Substitutions in a nanobody against a Streptosporangium recombinase

The target is a recombinase family protein from an unclassified Streptosporangium, possibly a single domain of it: MRRTIAYARVSTRDQNPQLQLDALAEDGYDVLVQEKISSRLRGDRPEFAAALASLRPGDTLKFWKSDRWGRSAAHVLTVVTELRERGVKVVSLAENFDLDTKEGRFMFAVLAAAAEYELVAHGAARRAPG

The starting nanobody, numbered sequentially along its chain, is: DVQLVESGGGLVQPGGSLRLSCAYSGSISDIFLMDWYRQAPGKERELVAGILVRGSGYADSTNYADSVKGRFTISRDSAKNTVYLQMNSLKPEDTAVYYCNALVVRRGEGYDYWGQGTQVTVSS

Folding the sequences together gives this model.
């Protein structure tokens, strides 16, 4: 059983929110999961959490860009790594998460470096005179 | 937790139509997807059609196996807690036991619930 689940979240600040939805439809999917209007206003992602829970080995999670659901570089790295370990394909229309390509390996290196910077930035802030 | 009861199966000639029903009950508020599967004798169970139950702000999102596109239509009547599979232009290859499935999501985990199945036989 294999299914492509697309996830979408358009923000109130998007100048052309239909572009995300059109790009996903053109690329193709089986099921579209979109965040509720109330969830967008609160900033939580209950529909994303449900989509993650529904994915089975061999399924694909598709989205425009990881900033539609990712809260930090570390969060994105964690989710993508867990999905890959589960046998779920991860497809971003704007980013390459395919470790079998040079572009994908570079993307993961960038995410890892950004996640490390986030830890160092917290450490530097902690040592600042108070 | 979730109970599923299929009905509407039967014997039909090639080119004919059937409408399957799946009544769902119990702890139904967390149902995320409802699917129809089928299993022919000696074959693996295969996904036929699915419908997204949760995913607010949209009309029901549906998907179909390539072998049934254009002939089968999945739909839902939430007032009756029932999912339907309208099967048109039936072929002998559609002969199978058809199963309803509900995928429930609770606390970040998915759980499958299955009906007992309904037999569809397409024969000349």
């Amino acid at each position: 059983m294999r299914r492509t689940i697309a996830y979408a979240r358009v923000s109130t600040r998007d100048q052309n929110p239909q572009l995300q939805l059109d790009a996903l439809a053109e690329d193709g999917y089986d099921v579209l999961v979109q965040e509720k209007i109330s969830s967008r206003l609160r900033g939580d992602r209950p529909e994303f959490a449900a989509a993650l829970a529904s994915l089975r080995p061999g399924d694909t999670l598709k989205f425009w860009k990881s900033d539609r659901w990712g809260r930090s570089a570390a969060h994105v790295l964690t989710v993508v790594t867990e999905l890959r370990e589960r046998g779920v394909k991860v497809v971003s229309l704007a980013e390459n998460f395919d470790l079998d390509t040079k572009e994908g390996r570079f993307m993961f290196a960038v995410l890892a470096a950004a996640a490390e910077y986030e830890l160092v930035a917290h450490g530097a802030a902690r040592r600042a005179p108070g | 937790d979730v109970q599923l009861v299929e009905s509407g199966g039967g014997l039909v000639q090639p080119g004919g139509s059937l409408r399957l029903s799946c009544a769902y009950s119990g702890s139904i508020s967390d149902i995320f997807l409802m699917d129809w599967y089928r299993q022919a004798p000696g074959k693996e169970r295969e996904l036929v059609a699915g419908i997204l139950v949760r995913g607010s702000g949209y009309a029901d999102s549906t998907n179909y196996a390539d072998s049934v596109k254009g002939r089968f239509t999945i739909s839902r009547d939430s007032a009756k807690n029932t999912v339907y599979l309208q099967m048109n232009s039936l072929k002998p290859e559609d002969t199978a036991v058809y199963y309803c499935n509900a995928l429930v999501v609770r606390r970040g985990e998915g759980y499958d619930y299955w009906g007992q199945g309904t037999q569809v036989t397409v024969s000349s």

All structures and binding effects here are computed predictions, not experimental measurements.

What happens when the starting design, our first reference, receives D35->E and L103->K? Predicted affinity falls sharply. In the reference, D35 in CDR1 forms a salt bridge with target R3, and L103 in CDR3 rests against target S54. The variant has no reliable pose. A longer acid might misalign the bridge, or lysine might be repelled by target R56, but this step cannot separate the two.

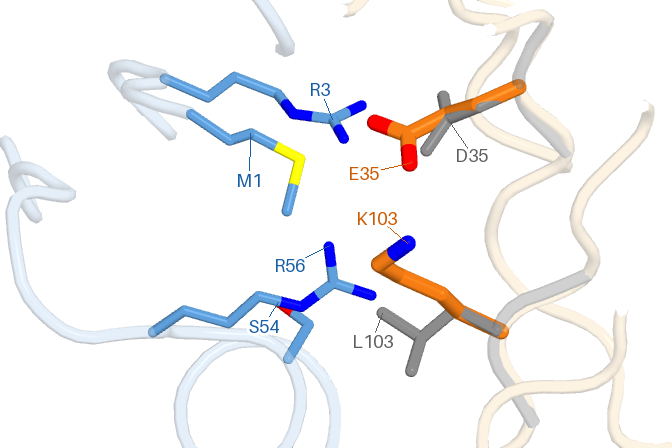
D35->E and L103->K overlaid on the reference pose, with old side chains gray, new ones orange and target M1, R3, S54 and R56 blue. Dashes in these pictures mark polar contacts in a single prediction; the text follows the consensus of the predictions, so the two can differ.

What does L33->E in CDR1 do? The modelled interface deteriorates greatly, leaving no dependable pose. L33 only grazes target R3 and V31. An acid could in principle pair with the arginine, but the cost of burying a charge beside valine may outweigh that.

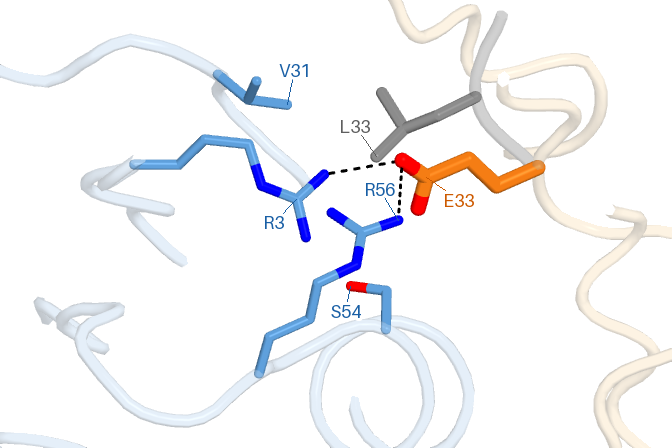
L33->E with target R3, V31, S54 and R56.

How do F32->T and L103->S fare together? They come out far behind in the prediction, with no settled placement. The CDR1 ring of F32 lies against target V33, A50, A51 and S54, and L103 also covers S54. Both replacements are smaller and more polar, so either could leave this surface poorly covered.

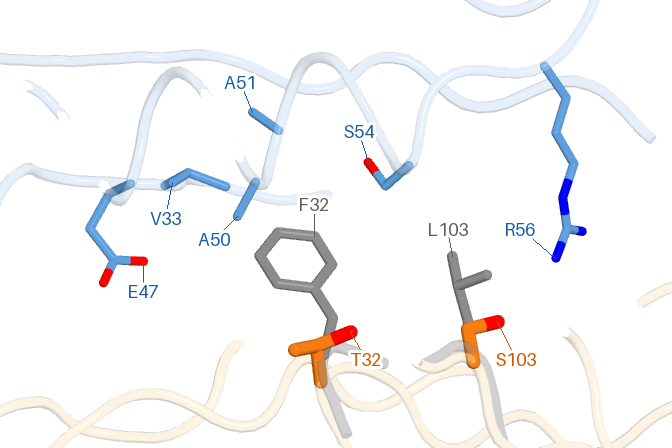
F32->T and L103->S overlaid on the reference pose, with target V33, A50, A51 and S54.

What about L33->K with S56->R? This pair is predicted to weaken binding greatly, and the pose becomes uncertain. Lysine would put a positive charge near target R3, which may repel it. The nanobody's S56, in CDR2, has no lasting target contact, and its share of the effect is unknown.

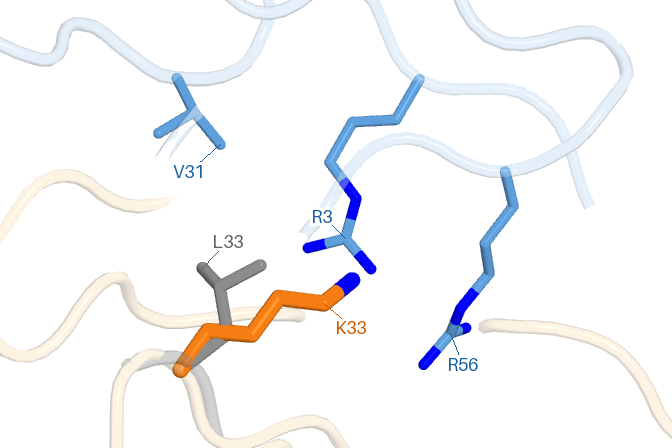
L33->K overlaid on the reference pose, with target R3, V31 and R56.

How does CDR2 respond to G55->W? Predicted affinity falls, and the variant cannot be placed with confidence. G55 makes no consistent contact, so lost contacts do not explain this. The loop may need glycine's flexibility or lack room for tryptophan.

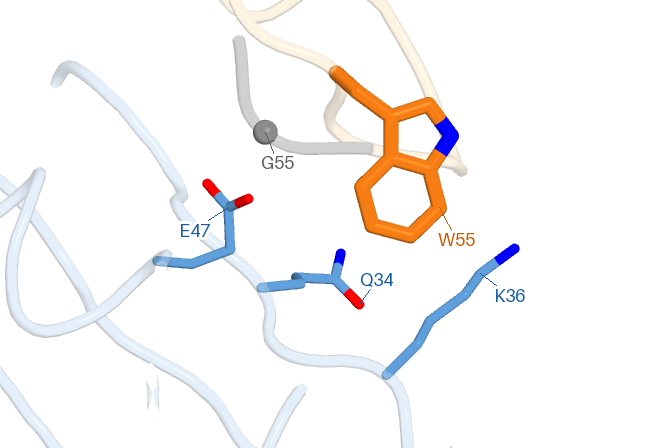
G55->W with target Q34, K36 and E47.

What follows from F32->V alone? The variant is expected to be a much weaker binder and has no reliable pose. Valine is still hydrophobic, but probably too short to span target V33 and the helix face at A50, A51 and S54 as the ring does.

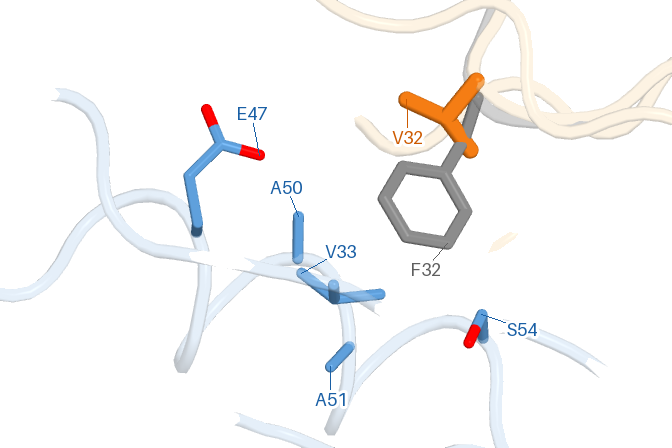
F32->V overlaid on the reference pose, with target V33, A50, A51 and S54.

Where do L33->S and G108->M lead? The modelled interface deteriorates severely, with no clear pose. Serine may give up the little contact that L33 has with target R3 and V31. Methionine adds bulk in CDR3 where G108 just brushes target A53. Either could be responsible.

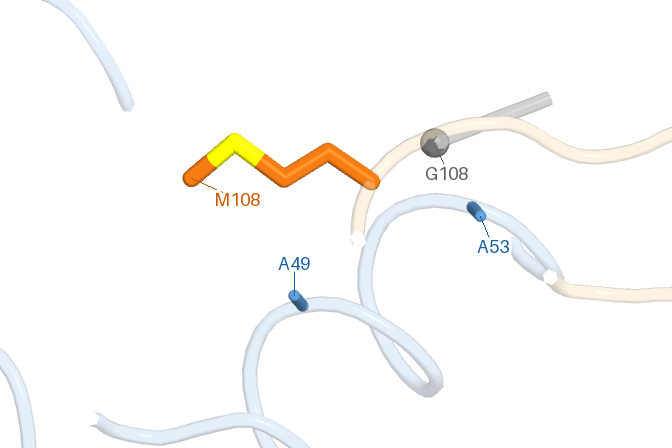
G108->M with target A49 and A53.

What is the effect of N101->E and E109->W, both in CDR3? Predicted affinity drops steeply. N101 lightly touches target R56, and E109 lightly touches target A53. An acid near arginine and a ring near alanine look plausible, but no trustworthy pose emerges, and these faint contacts do not explain the loss.

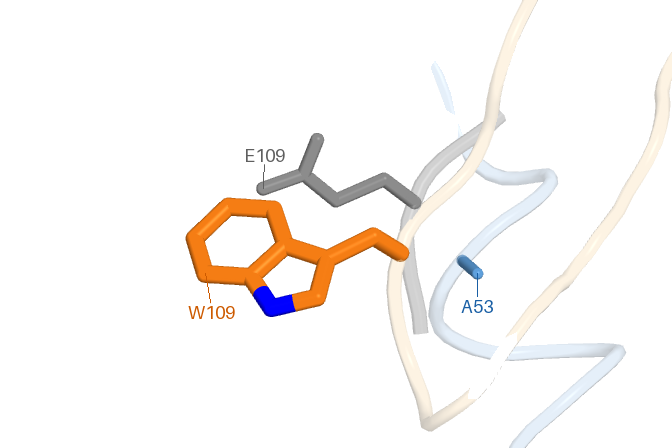
E109->W with target A53.

How does L103->Y compare with the reference? It comes out far behind in the prediction, without a dependable pose. Leucine fits against target S54, and a rigid aromatic ring may be too bulky for that space.

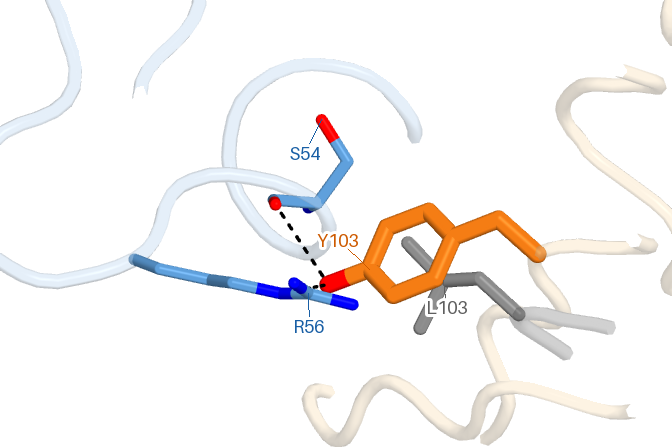
L103->Y with target S54 and R56.

And if L33->W accompanies L103->Y? The pair is predicted to weaken binding greatly, again leaving the pose unresolved. Tryptophan would add bulk near target R3 and V31. Since the tyrosine beside target S54 causes a large predicted loss alone, this step says little about tryptophan itself.

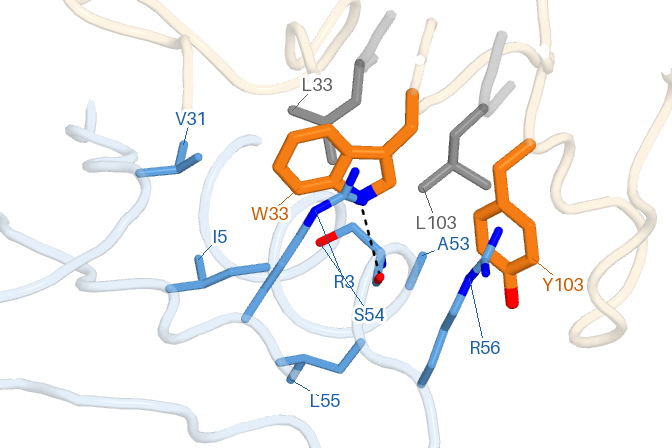
L33->W and L103->Y with target R3, I5, V31, S54 and R56.

What does L33->V do by itself? Predicted affinity falls a long way, and no convincing pose remains. Leucine only just reaches target R3 and V31, so the shorter valine may miss them. Being hydrophobic appears insufficient here.

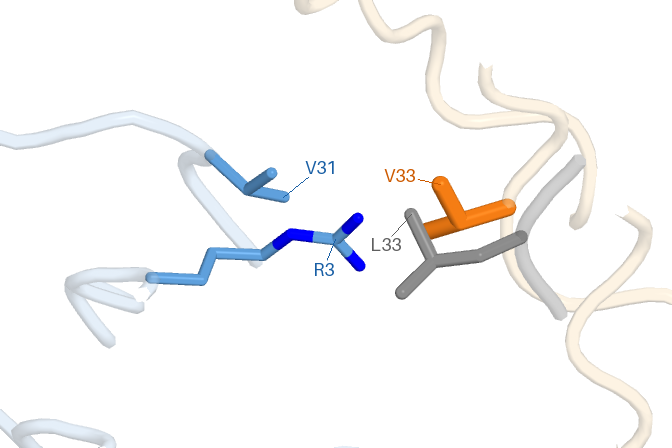
L33->V with target R3 and V31.

How do L33->F and L103->Q fare? The modelled interface improves, and this design becomes the reference. Where leucine made only glancing contact, F33 packs against target R3, I5, V31 and S54. Q103 still rests on S54 and adds a hydrogen bond to its backbone. Framework N63 also gains a hydrogen bond to target R3.

The ring plausibly fills space between the target's strands and helix, while glutamine offers roughly leucine's bulk with a polar tip. Neither substitution is tested alone, so the credit belongs to the pair.

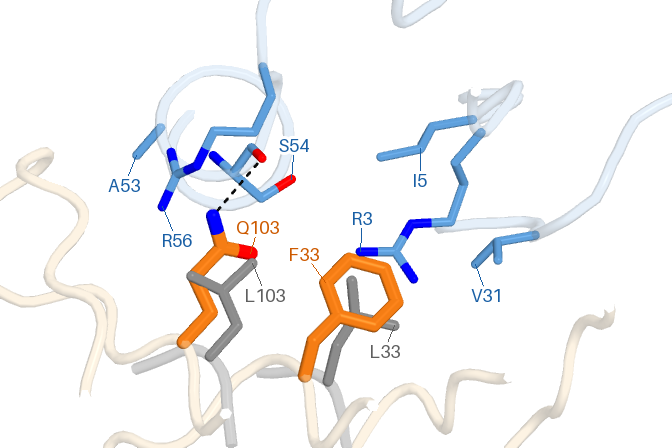
L33->F and L103->Q with target R3, I5, V31 and S54.

What happens to this reference with Q103->E? It is expected to be a far weaker binder, with no reliable pose. Glutamate has nearly the same shape but lacks the amide NH2. If glutamine donates its hydrogen bond to the backbone carbonyl of target S54, glutamate would lose that bond and set a negative charge against the oxygen.

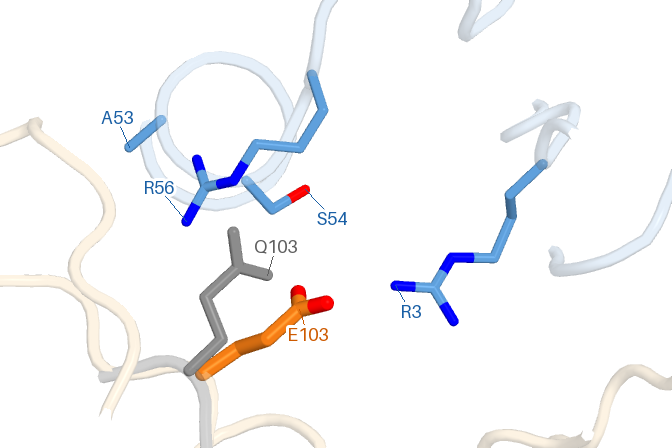
Q103->E overlaid on the reference pose, with target R3, A53, S54 and R56.

What does Y58->D in CDR2 change? Predicted affinity stays about level, and the reference is kept. In the starting design, Y58 lies against target L32 and Q34 and hydrogen-bonds to Q34, but in the current reference it merely skims Q34. D58 makes no lasting contact, so there seems to be little to lose.

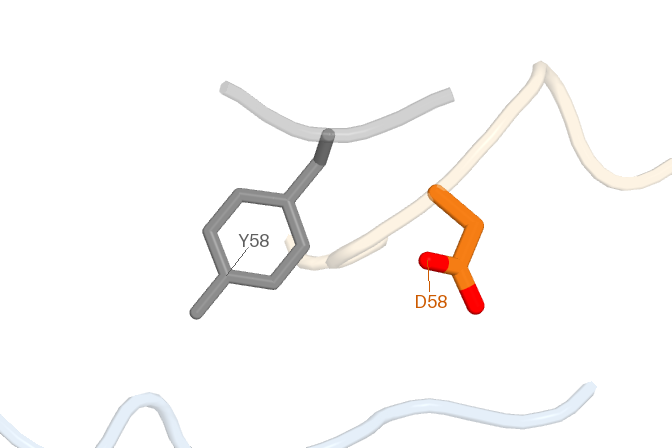
Y58->D with the old binder overlaid on the new pose and no target residue close enough to draw.

How does V105->I in CDR3 turn out? It is predicted to strengthen binding and is carried forward in a new reference. Valine sits on target A50 and A53, and isoleucine keeps both while also reaching S54. One extra carbon probably covers this helix face of small side chains more completely.

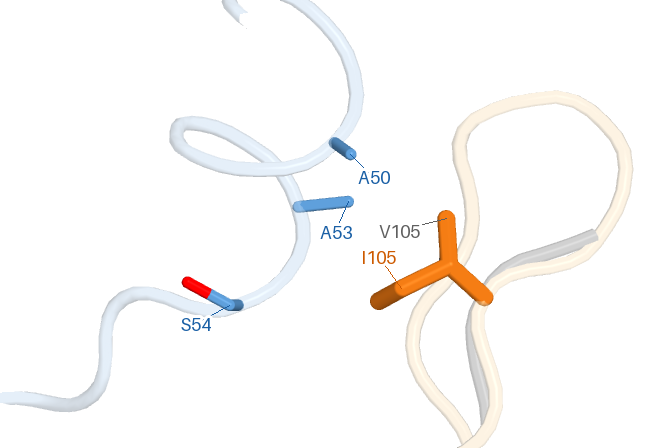
V105->I with target A50, A53 and S54.

What results from Q103->W? The modelled interface deteriorates sharply, and the pose is no longer dependable. Tryptophan is unlikely to reproduce glutamine's hydrogen bond to the backbone of target S54 and, like tyrosine, may be too large for the site.

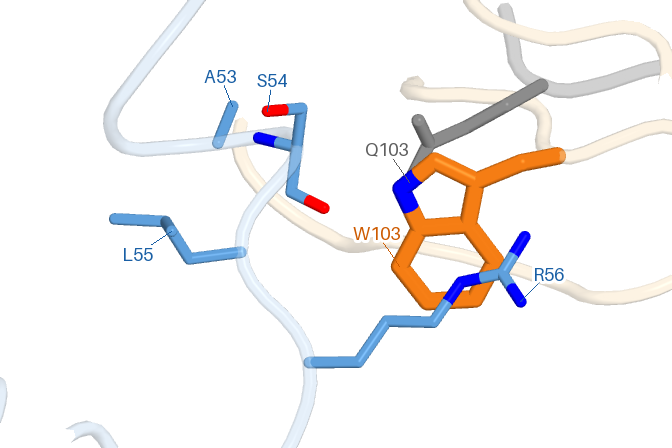
Q103->W with target A53, S54, L55 and R56.

What do G57->N and G110->S do together? The prediction is essentially unchanged, so neither is carried forward. In CDR2, G57 has no regular contact and N57 only brushes target Q34. In CDR3, S110 grazes target A53 just as glycine does. Both positions appear peripheral.

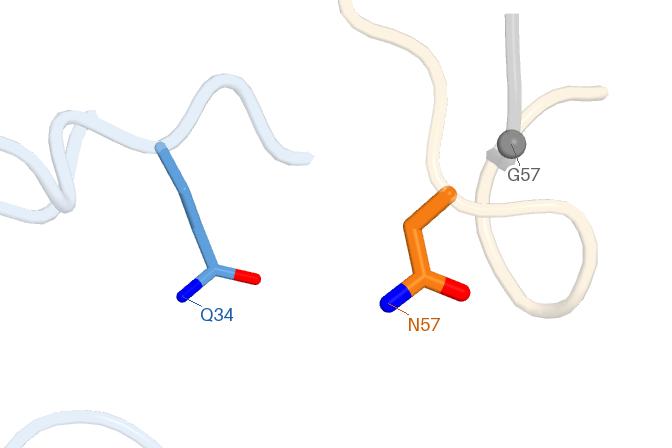
G57->N with target Q34, the old binder overlaid on the new pose.

The best design carries L33->F, L103->Q and V105->I. It comes out far ahead of the start in the prediction, though confidence in its modelled interface is only moderate.

Its sequence is: DVQLVESGGGLVQPGGSLRLSCAYSGSISDIFFMDWYRQAPGKERELVAGILVRGSGYADSTNYADSVKGRFTISRDSAKNTVYLQMNSLKPEDTAVYYCNAQVIRRGEGYDYWGQGTQVTVSS

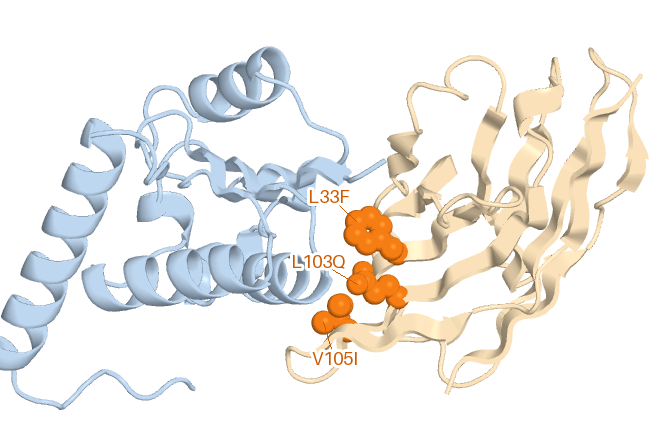
The final complex, with the target pale blue, the nanobody pale orange and the side chains that differ from the start as orange spheres.

For this target, the predictions favor close hydrophobic coverage of the helix at A50, A51, A53 and S54 and of the neighboring strand residues I5 and V31. On the nanobody, that means phenylalanine at 32, isoleucine at 105, and phenylalanine at 33 together with glutamine at 103, whose neutral amide reaches the target backbone. L52 adds contact with target V31.

Polar partners surround this core in the model. Target R3 pairs with nanobody D35 and N63, target R56 with Y37, N101 and D112, and target E47 with R54, though none of these nanobody residues is tested alone.

The predictions argue against smaller side chains at 32 or 33, charge at 33 or 103, large rings at 103 and tryptophan at 55, with some of that evidence coming from paired substitutions. Positions 57, 58 and 110 appear to tolerate the substitutions tried, with no predicted gain.